The target was a SUKH superfamily protein from Cytophagales, and the chain shown may be one domain of it: MDKTWLEPWGVVSESQKAAIKNQLQAEITLYHPLFEEQLEPIGRSFASDDVLFLREGGKLAVVHLTWSGPGDDEYPLTEFFSTWSEFASKKMALDNLSY
The binder was an 83-residue minibinder, which began as this parent sequence: MKVSEEKLRRALKKLRKEFPFAKSDSGVFSAIAKFYLENGGEFNDEVVKLVEEEAEKLYKYSKDREQRRKFLEYLKRLKEELE

Structure prediction before any mutation:
């Protein structure tokens, strides 16, 4: 199913995915809720360091990458969404309102 | 005070053109929309305080020492624009 993106959100390109995956691994520690999850970057904000990841079962997470070293149980800041619709209404629409 | 979504959007876009911010700042601007909506379309001193608290979390890892100060000035200007 095609997704409808609102600025500043858009699809992450294949050339960006490796760097994003590597940085996520660098920031996630054993204390973080996403530890050892299989995550696929599917979108990113072009106005922030936020990346949308696909989780198991169609669930989603937005991670505010710091592009720094390891985080903790709170960092990198992460928001969880059960569905695309929830992400779209609770995150993307807010980002679009304020863009 | 009650502010329509259209008025808020226009004010935010106007002021972002006047204040050059790095793209990494977008999370703090979304906090404005978040607390505005959570507070029933109000943009008062309480909403401003909530936005400032959220911005402190987002700026924890900022390498630009001026970003927080610029955002606080932007927030003050935004409240004036909406009044």
């Amino acid at each position: 199913m095609d997704k409808t993106w609102l600025e500043p959100w858009g699809v992450v390109s294949e050339s960006q995915k490796a760097a994003i995956k590597n940085q996520l691994q660098a920031e996630i520690t054993l204390y973080h809720p996403l530890f050892e999850e299989q995550l696929e970057p599917i979108g990113r904000s072009f106005a922030s360091d936020d990346v949308l990841f696909l989780r198991e079962g169609g669930k989603l997470a937005v991670v505010h990458l710091t592009w720094s070293g390891p985080g903790d149980d709170e960092y990198p800041l992460t928001e969880f969404f059960s569905t695309w619709s929830e992400f779209a209404s609770k995150k993307m629409a807010l980002d679009n309102l304020s863009y | 005070m009650k502010v329509s979504e259209e008025k808020l959007r226009r004010a935010l876009k106007k002021l972002r053109k006047e204040f050059p911010f790095a793209k990494s700042d977008s999370g703090v601007f979304s906090a404005i929309a978040k607390f505005y909506l959570e507070n029933g379309g109000e943009f008062n001193d309480e909403v401003v305080k909530l936005v400032e608290e959220e911005a402190e979390k987002l700026y924890k890892y900022s390498k630009d020492r001026e970003q927080r100060r610029k955002f606080l000035e932007y927030l003050k200007r935004l409240k004036e624009e909406l009044e």

The site on the target had three parts. The first was the C-terminal helical stretch, with K91, L94, D95, N96, L97 and S98, followed by the terminal Y99. The second was a loop running from F46 through A47 and S48 to D49, with H64 on a strand. The third was a loop holding E74 and Y75. The binder met this surface mainly with its first two helices. On helix 1, R9 hydrogen-bonded to N96 and packed on L97, L12 packed on S98, K13 packed on Y99, and R16 hydrogen-bonded to the backbone of S98. On helix 2, K23 and S26 lay along the A47 and S48 loop, while S30 and A33 faced the C-terminal helix. Near the end of helix 3, K57, K60 and Y61 met Y75. All structures and all effects on binding described here were computed, and none has been tested at the bench.

The first candidate carried the mutations K13R, on helix 1, and S30T, on helix 2. Together they were predicted to be neutral, so the parent sequence stayed as it was. R13 still packed on the target's Y99 and added a hydrogen bond to its backbone. S30 had hydrogen-bonded to D95 and S98; T30 kept the bond to D95, gave up those to S98, and packed on L94. Elsewhere, S26 lost its contacts with A47. Gains and losses may simply have offset each other.

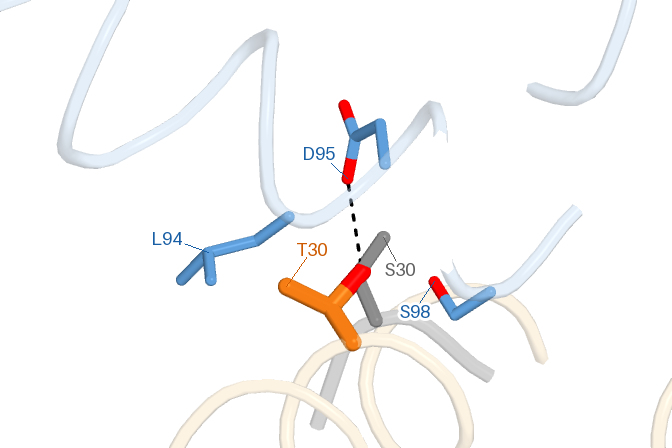
Close-up of S30T, with the old side chain in gray, the new one in orange, and the target's L94, D95 and S98 in blue. Each close-up shows one of several predicted models, with close polar atoms joined by dashes; only those that persist from model to model count as bonds in the text.

The second candidate combined S30T with Y61H, the latter in the loop after helix 3. This pair was predicted to stabilize the complex, and it became the new parent sequence. T30 again exchanged its S98 contacts for packing on L94 while holding D95. Y61 had packed on the target's T66 and Y75; H61 kept only Y75. Around them, K23 gained a hydrogen bond to the backbone of F46, and Y36 and L37 came to pack on L97. Threonine's extra methyl group plausibly suited L94, but the share owed to each mutation is unknown.

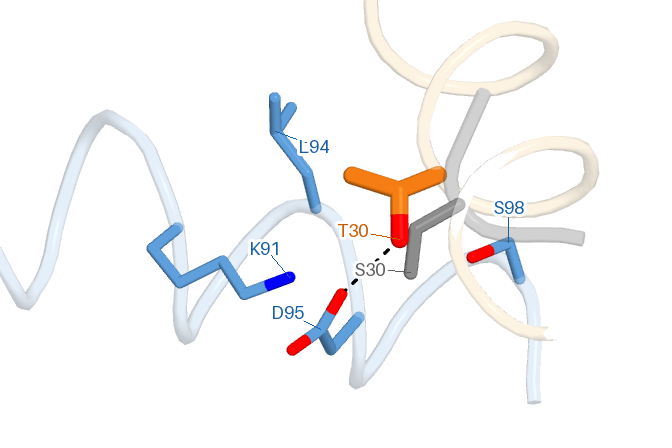
Close-up of S30T, with the target's K91, L94, D95 and S98 drawn.

Next came S26Q and T30Q, two glutamines on helix 2. The candidate was predicted to be deleterious, and the parent sequence was kept. S26 had packed on the target's S48, and T30 had packed on L94 and hydrogen-bonded to D95. With both glutamines in place the model no longer settled on a reliable arrangement, so no new contacts could be read. One inference is that a long amide at position 30 served the mixed surface of L94 and D95 less well than compact threonine.

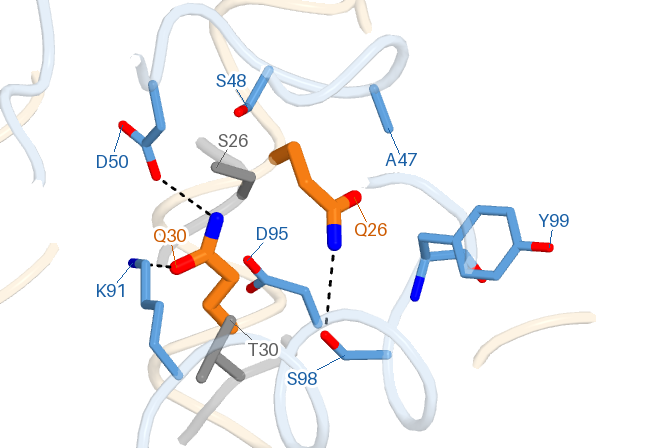
Close-up of T30Q and S26Q, with the target's A47, S48, D50, K91, D95, S98 and Y99 drawn.

The following candidate held K23P and Y36F, both on helix 2. It was predicted to destabilize the complex, and the parent sequence was retained. K23 had hydrogen-bonded to the backbone of F46 and packed on A47 and S48, while Y36 had packed on L97. The binding pose became uncertain. Proline has no charged side chain to replace lysine's hydrogen bond, which may have contributed; the effect of Y36F cannot be separated from it.

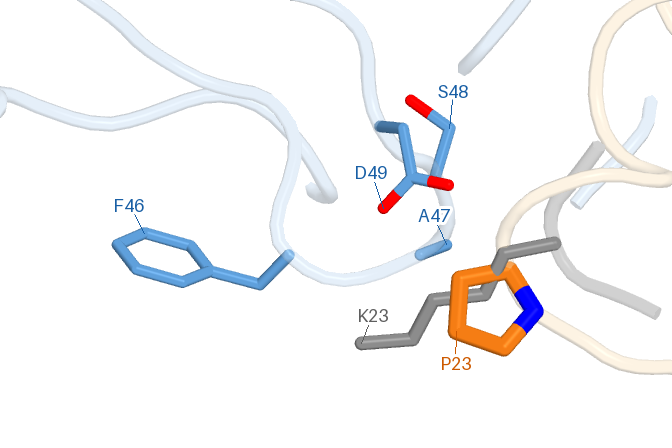
Close-up of K23P, with the target's F46, A47, S48 and D49 drawn.

K23L then appeared with F29M, again on helix 2. The pair was predicted to be strongly destabilizing, and the parent sequence did not change. K23 had the contacts just described, and F29 had made a hydrogen bond to S98 through its own backbone. Neither set could be confirmed in the variant. Leucine cannot make the hydrogen bond that lysine's side chain made to the F46 backbone, a likely part of the loss. F29's recorded contact did not involve its side chain, so it offers no explanation for F29M.

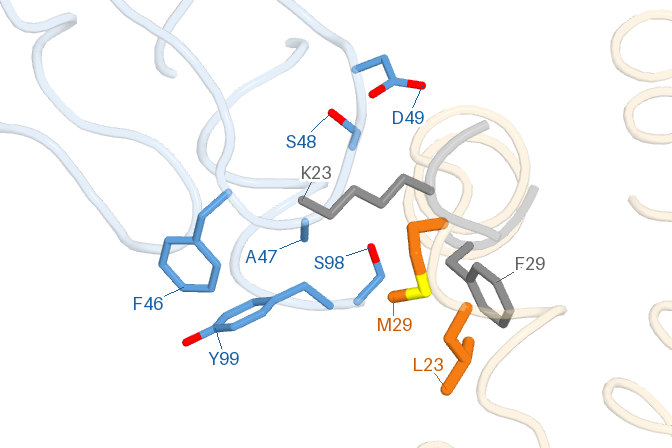
Close-up of K23L and F29M laid onto the parent's pose, with the target's F46, A47, S48, D49, S98 and Y99 drawn.

Helix 1 was the setting for L12I and R16K. This candidate was predicted to be highly beneficial, and it became the new parent sequence. Yet the contacts hardly moved: I12 packed on the target's S98 as L12 had, and K16 hydrogen-bonded to the backbone of S98 as R16 had. The one recorded gain was E5 packing on L97. Both changes were conservative, one keeping a nonpolar side chain and the other a positive charge, but the contacts do not account for so large a predicted gain.

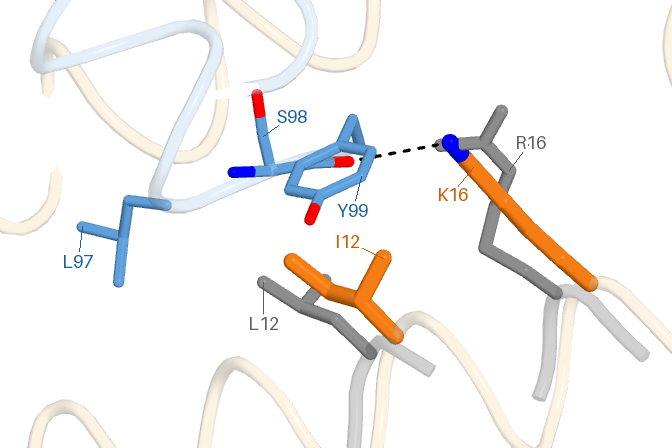
Close-up of L12I and R16K, with the target's L97, S98 and Y99 drawn.

The next candidate paired R9E, on helix 1, with H61M, in the loop after helix 3. It was predicted to be severely harmful, and the parent sequence stood. R9 had hydrogen-bonded to N96 and packed on L97; H61 by now hydrogen-bonded to E74 as well as packing on Y75. The variant gave no dependable interface. R9E reversed a charge and H61M removed a polar ring, so either could have hurt, and the pair does not say which mattered more.

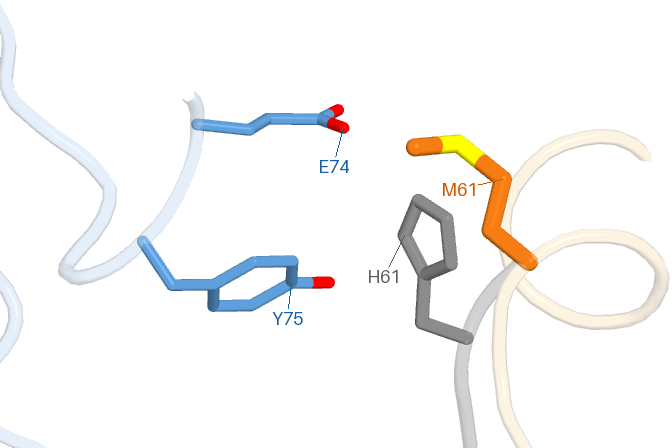
Close-up of H61M laid onto the parent's pose, with the target's E74 and Y75 drawn.

L8E, on helix 1, was then joined with S26Q, on helix 2. The two were predicted to destabilize the complex strongly, leaving the parent sequence in place. L8 had packed on the target's L97, and S26 on S48; neither contact could be placed with confidence afterward. A charged glutamate is a poor match for nonpolar L97, which probably contributed, although S26Q may have added to the damage.

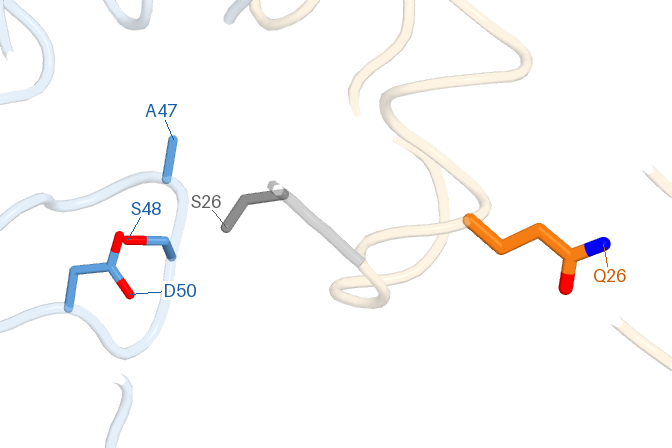
Close-up of S26Q laid onto the parent's pose, with the target's A47, S48 and D50 drawn.

In another candidate, two lysines on helix 1 became isoleucine: K13I and K16I. The result was predicted to be strongly deleterious, and the parent sequence was kept. K13 had packed on Y99, and K16 had hydrogen-bonded to the backbone of S98. The variant's pose could not be trusted. Isoleucine has neither positive charge nor hydrogen-bonding ability in its side chain, so the S98 bond could not be replaced in kind.

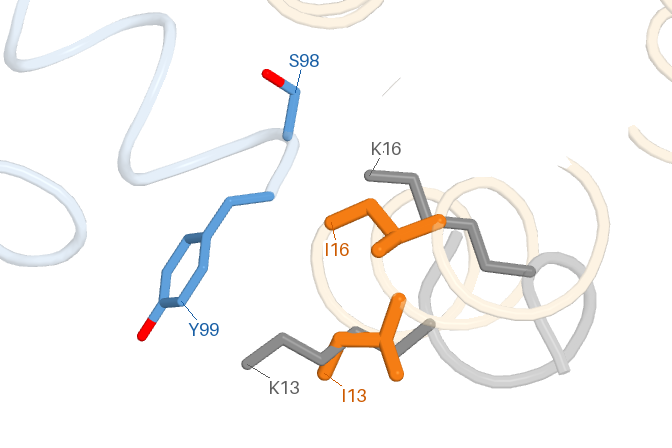
Close-up of K16I and K13I laid onto the parent's pose, with the target's S98 and Y99 drawn.

K13R returned alongside T30S, which put serine back at position 30 on helix 2. The candidate was predicted to be harmful, and the parent sequence remained. R13 hydrogen-bonded to the target's Y99 but no longer packed on it. S30 kept the hydrogen bond to D95 and lost the packing on L94. The missing methyl group offers a modest explanation, though K13R changed at the same time.

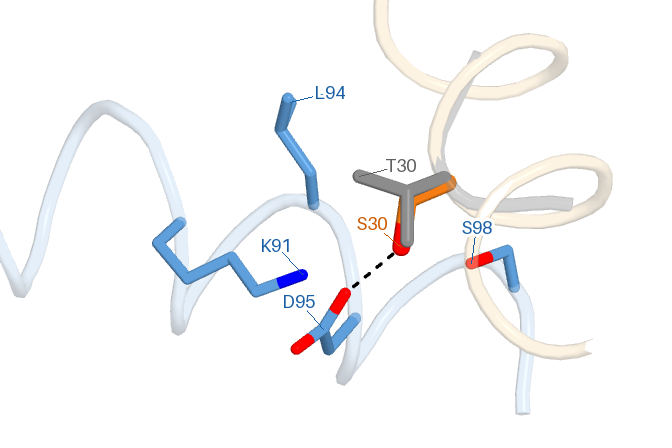
Close-up of T30S, with the target's K91, L94, D95 and S98 drawn.

E5V, near the start of helix 1, was combined with F29M on helix 2. Together they were predicted to be very destabilizing, and the parent sequence was unchanged. E5 had packed on the target's L97, and F29 had made its backbone hydrogen bond to S98. No reliable pose emerged. Valine is nonpolar and might have been expected to tolerate L97, so the recorded contacts do not explain this outcome.

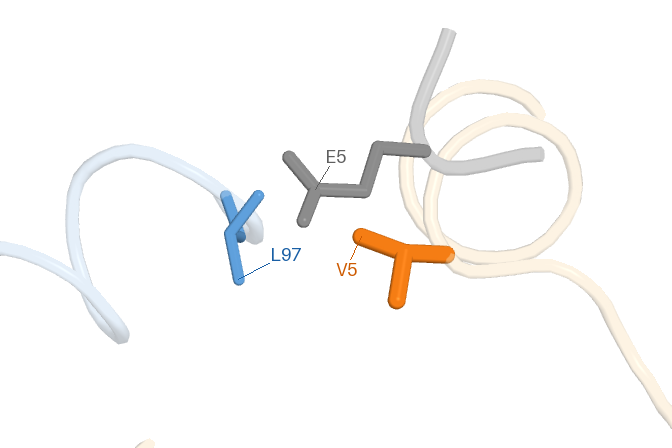
Close-up of E5V, with the target's L97 drawn.

Two reductions in size came next, R9G on helix 1 and S26A on helix 2. Their combination was predicted to be severely deleterious, and the parent sequence was retained. R9 had hydrogen-bonded to N96 and packed on L97; S26 had packed on S48. The model could not recover a credible interface. Glycine has no side chain to do R9's work, which is the simplest inference, but S26A was not tested apart from it.

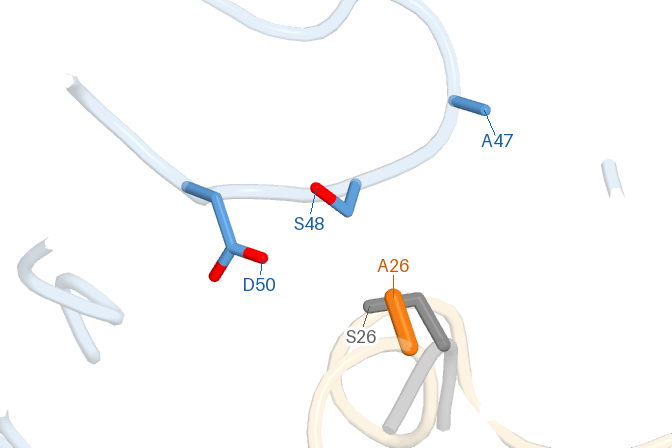
Close-up of S26A, with the target's A47, S48 and D50 drawn.

S26F and F29W, both on helix 2, formed the following candidate. It was predicted to be strongly harmful, so the parent sequence carried on. S26 had packed on S48, and F29 had reached S98 through its backbone. Neither contact was dependable in the variant. Both mutations introduced a larger aromatic group, and the added bulk may have been hard to fit.

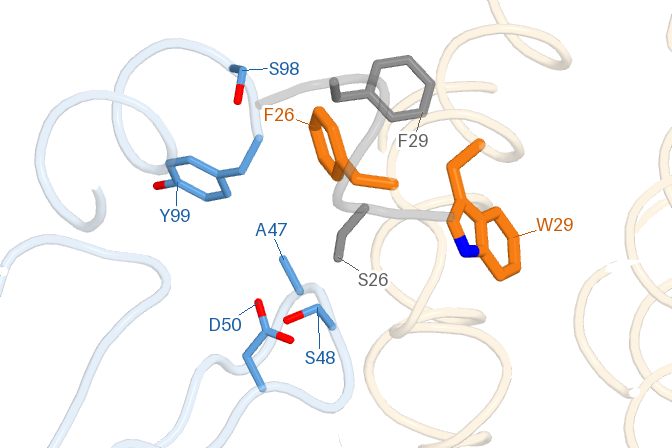
Close-up of S26F and F29W, with the target's A47, S48, D50, S98 and Y99 drawn.

The next pair was K16N, on helix 1, and K34W, on helix 2. It was predicted to destabilize the complex greatly, and the parent sequence held. K16 had hydrogen-bonded to the backbone of the target's S98, and K34 had packed on L94. The variant left no firm picture of either position. Asparagine is shorter than lysine and uncharged, which may have cost the S98 contact; the part played by K34W is unresolved.

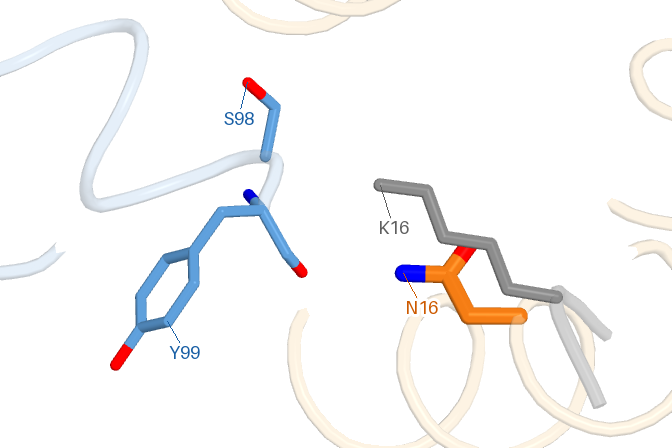
Close-up of K16N laid onto the parent's pose, with the target's S98 and Y99 drawn.

S26M and L37I followed, both on helix 2. This candidate was predicted to be beneficial, and it became the new parent sequence. S26 had packed only on S48, whereas M26 packed on S48, D95, S98 and Y99, linking the loop to the C-terminal stretch. I37 packed on L97 just as L37 had. Methionine's long, flexible, nonpolar side chain plausibly accounts for the wider contact, though the two mutations were not separated.

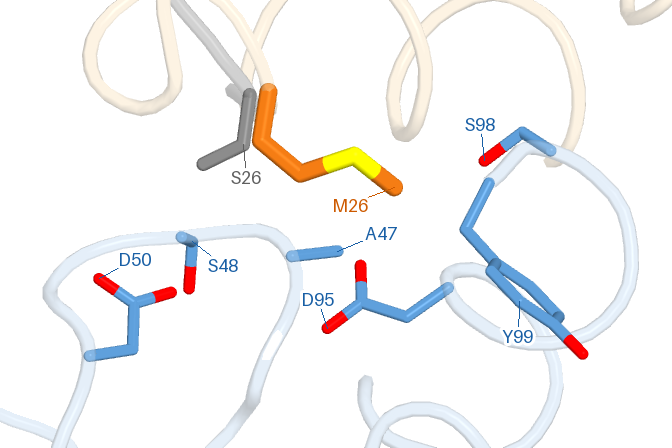
Close-up of S26M, with the target's A47, S48, D50, D95, S98 and Y99 drawn.

K23E was then combined with I37L, which restored the earlier leucine on helix 2. The pair was predicted to be strongly destabilizing, and the parent sequence stayed. K23 had hydrogen-bonded to the F46 backbone and packed on A47 and S48; I37 had packed on L97. These contacts could not be recovered with confidence. Glutamate reversed the charge at position 23, a probable source of trouble, since leucine had been present at 37 in earlier parents.

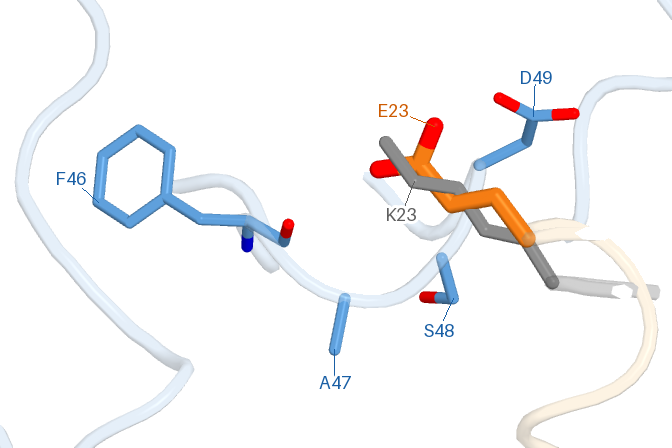
Close-up of K23E, with the target's F46, A47, S48 and D49 drawn.

Two ring-bearing residues entered helix 2 in K23W and T30H. They were predicted to be highly deleterious together, and the parent sequence was kept. W23 made only slight contact with A47, losing the F46 hydrogen bond and the packing on S48. H30 kept L94 and D95 and also packed on K91. But the binder shifted, and M26 lost its packing on S48, D95 and S98. The bulk of the new rings may have forced that shift, so added contact at position 30 did not ensure a better predicted complex.

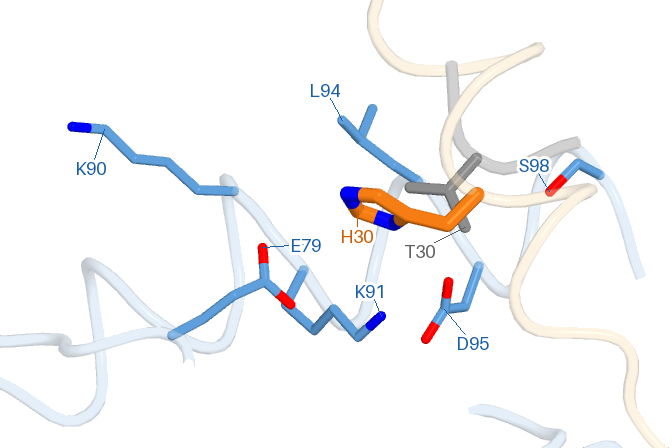
Close-up of T30H, with the target's E79, K90, K91, L94, D95 and S98 drawn.

L8A, on helix 1, came with F29N, on helix 2. The candidate was predicted to be severely destabilizing, and the parent sequence did not change. L8 had packed on the target's L97, and F29 had made a backbone hydrogen bond to S98. No trustworthy interface remained. Alanine offers much less nonpolar surface than leucine, which could have weakened the hold on L97, while F29N may have done harm of its own.

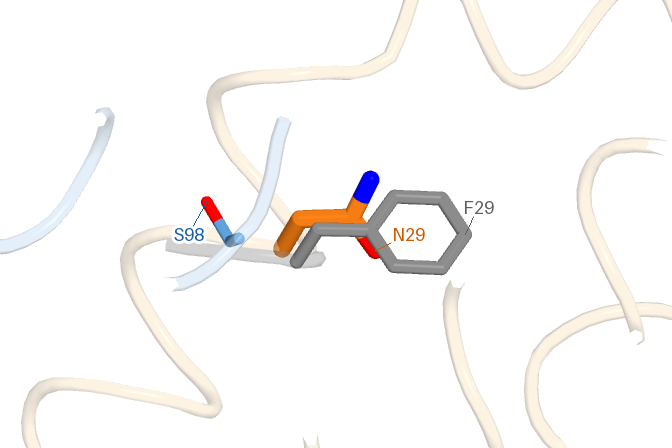
Close-up of F29N, with the target's S98 drawn.

Another helix 2 candidate held S24A and M26F. It was predicted to be strongly harmful, and the parent sequence was retained. A24 only grazed D49 and H64, much as S24 had. F26, by contrast, made no lasting contact with the target, where M26 had packed on S48, D95, S98 and Y99. K16 also lost a hydrogen bond to the backbone of Y99. Phenylalanine's rigid ring probably could not follow this surface as methionine did.

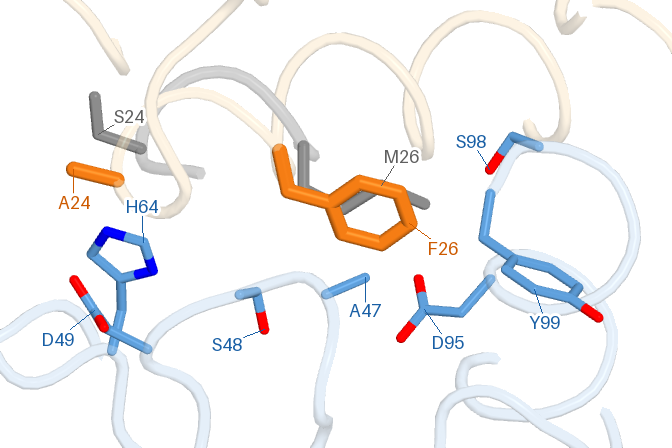
Close-up of M26F and S24A, with the target's S48, A47, D49, H64, D95, S98 and Y99 drawn.

The best design overall was therefore the parent sequence that carried S30T, Y61H, L12I, R16K, S26M and L37I, predicted to be far better than the starting design: MKVSEEKLRRAIKKLKKEFPFAKSDMGVFTAIAKFYIENGGEFNDEVVKLVEEEAEKLYKHSKDREQRRKFLEYLKRLKEELE

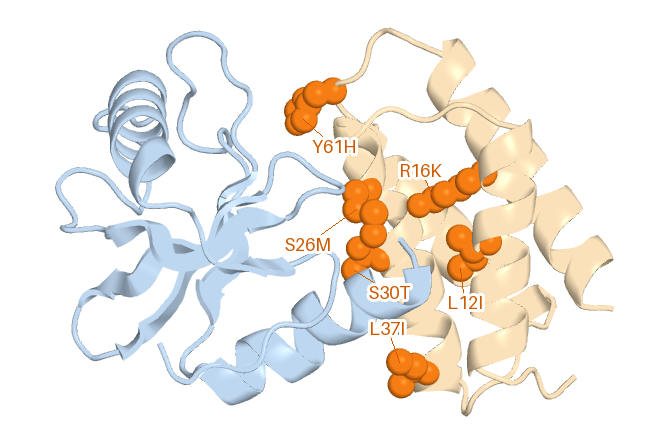
The whole final complex, with the target in pale blue, the binder in pale orange, and the side chains that differ from the start as orange spheres.

What this target wants from a binder, as far as the predictions show, is a nonpolar face set among a few well-placed positive charges. On helix 1, the predictions favor leucine at 8 against L97, isoleucine at 12 against S98, and positive side chains at 9 and 16, where they hydrogen-bond to N96 and to the backbone of S98 and Y99. Every mutation that removed the charge at 9 or 16 was in a candidate predicted to be far worse, while R16K, which kept it, was in one predicted to be far better.

On helix 2, lysine at 23 is favored for the F46 to S48 loop: proline, leucine, glutamate and tryptophan all came in candidates that fared worse. Position 26 favors a flexible nonpolar chain, with methionine doing better than glutamine, alanine or phenylalanine. Position 30 favors threonine, small enough to fit and able to meet both L94 and D95. F29 is best left alone, although its recorded contact does not say why. A33, Y36 and I37 complete the nonpolar face toward L97. In the loop after helix 3, histidine at 61 suits E74 and Y75.

The predictions advise against acidic residues at 8, 9 and 23, and against bulky rings at 23 and 26. Because the mutations came in pairs, these remain leanings rather than isolated effects.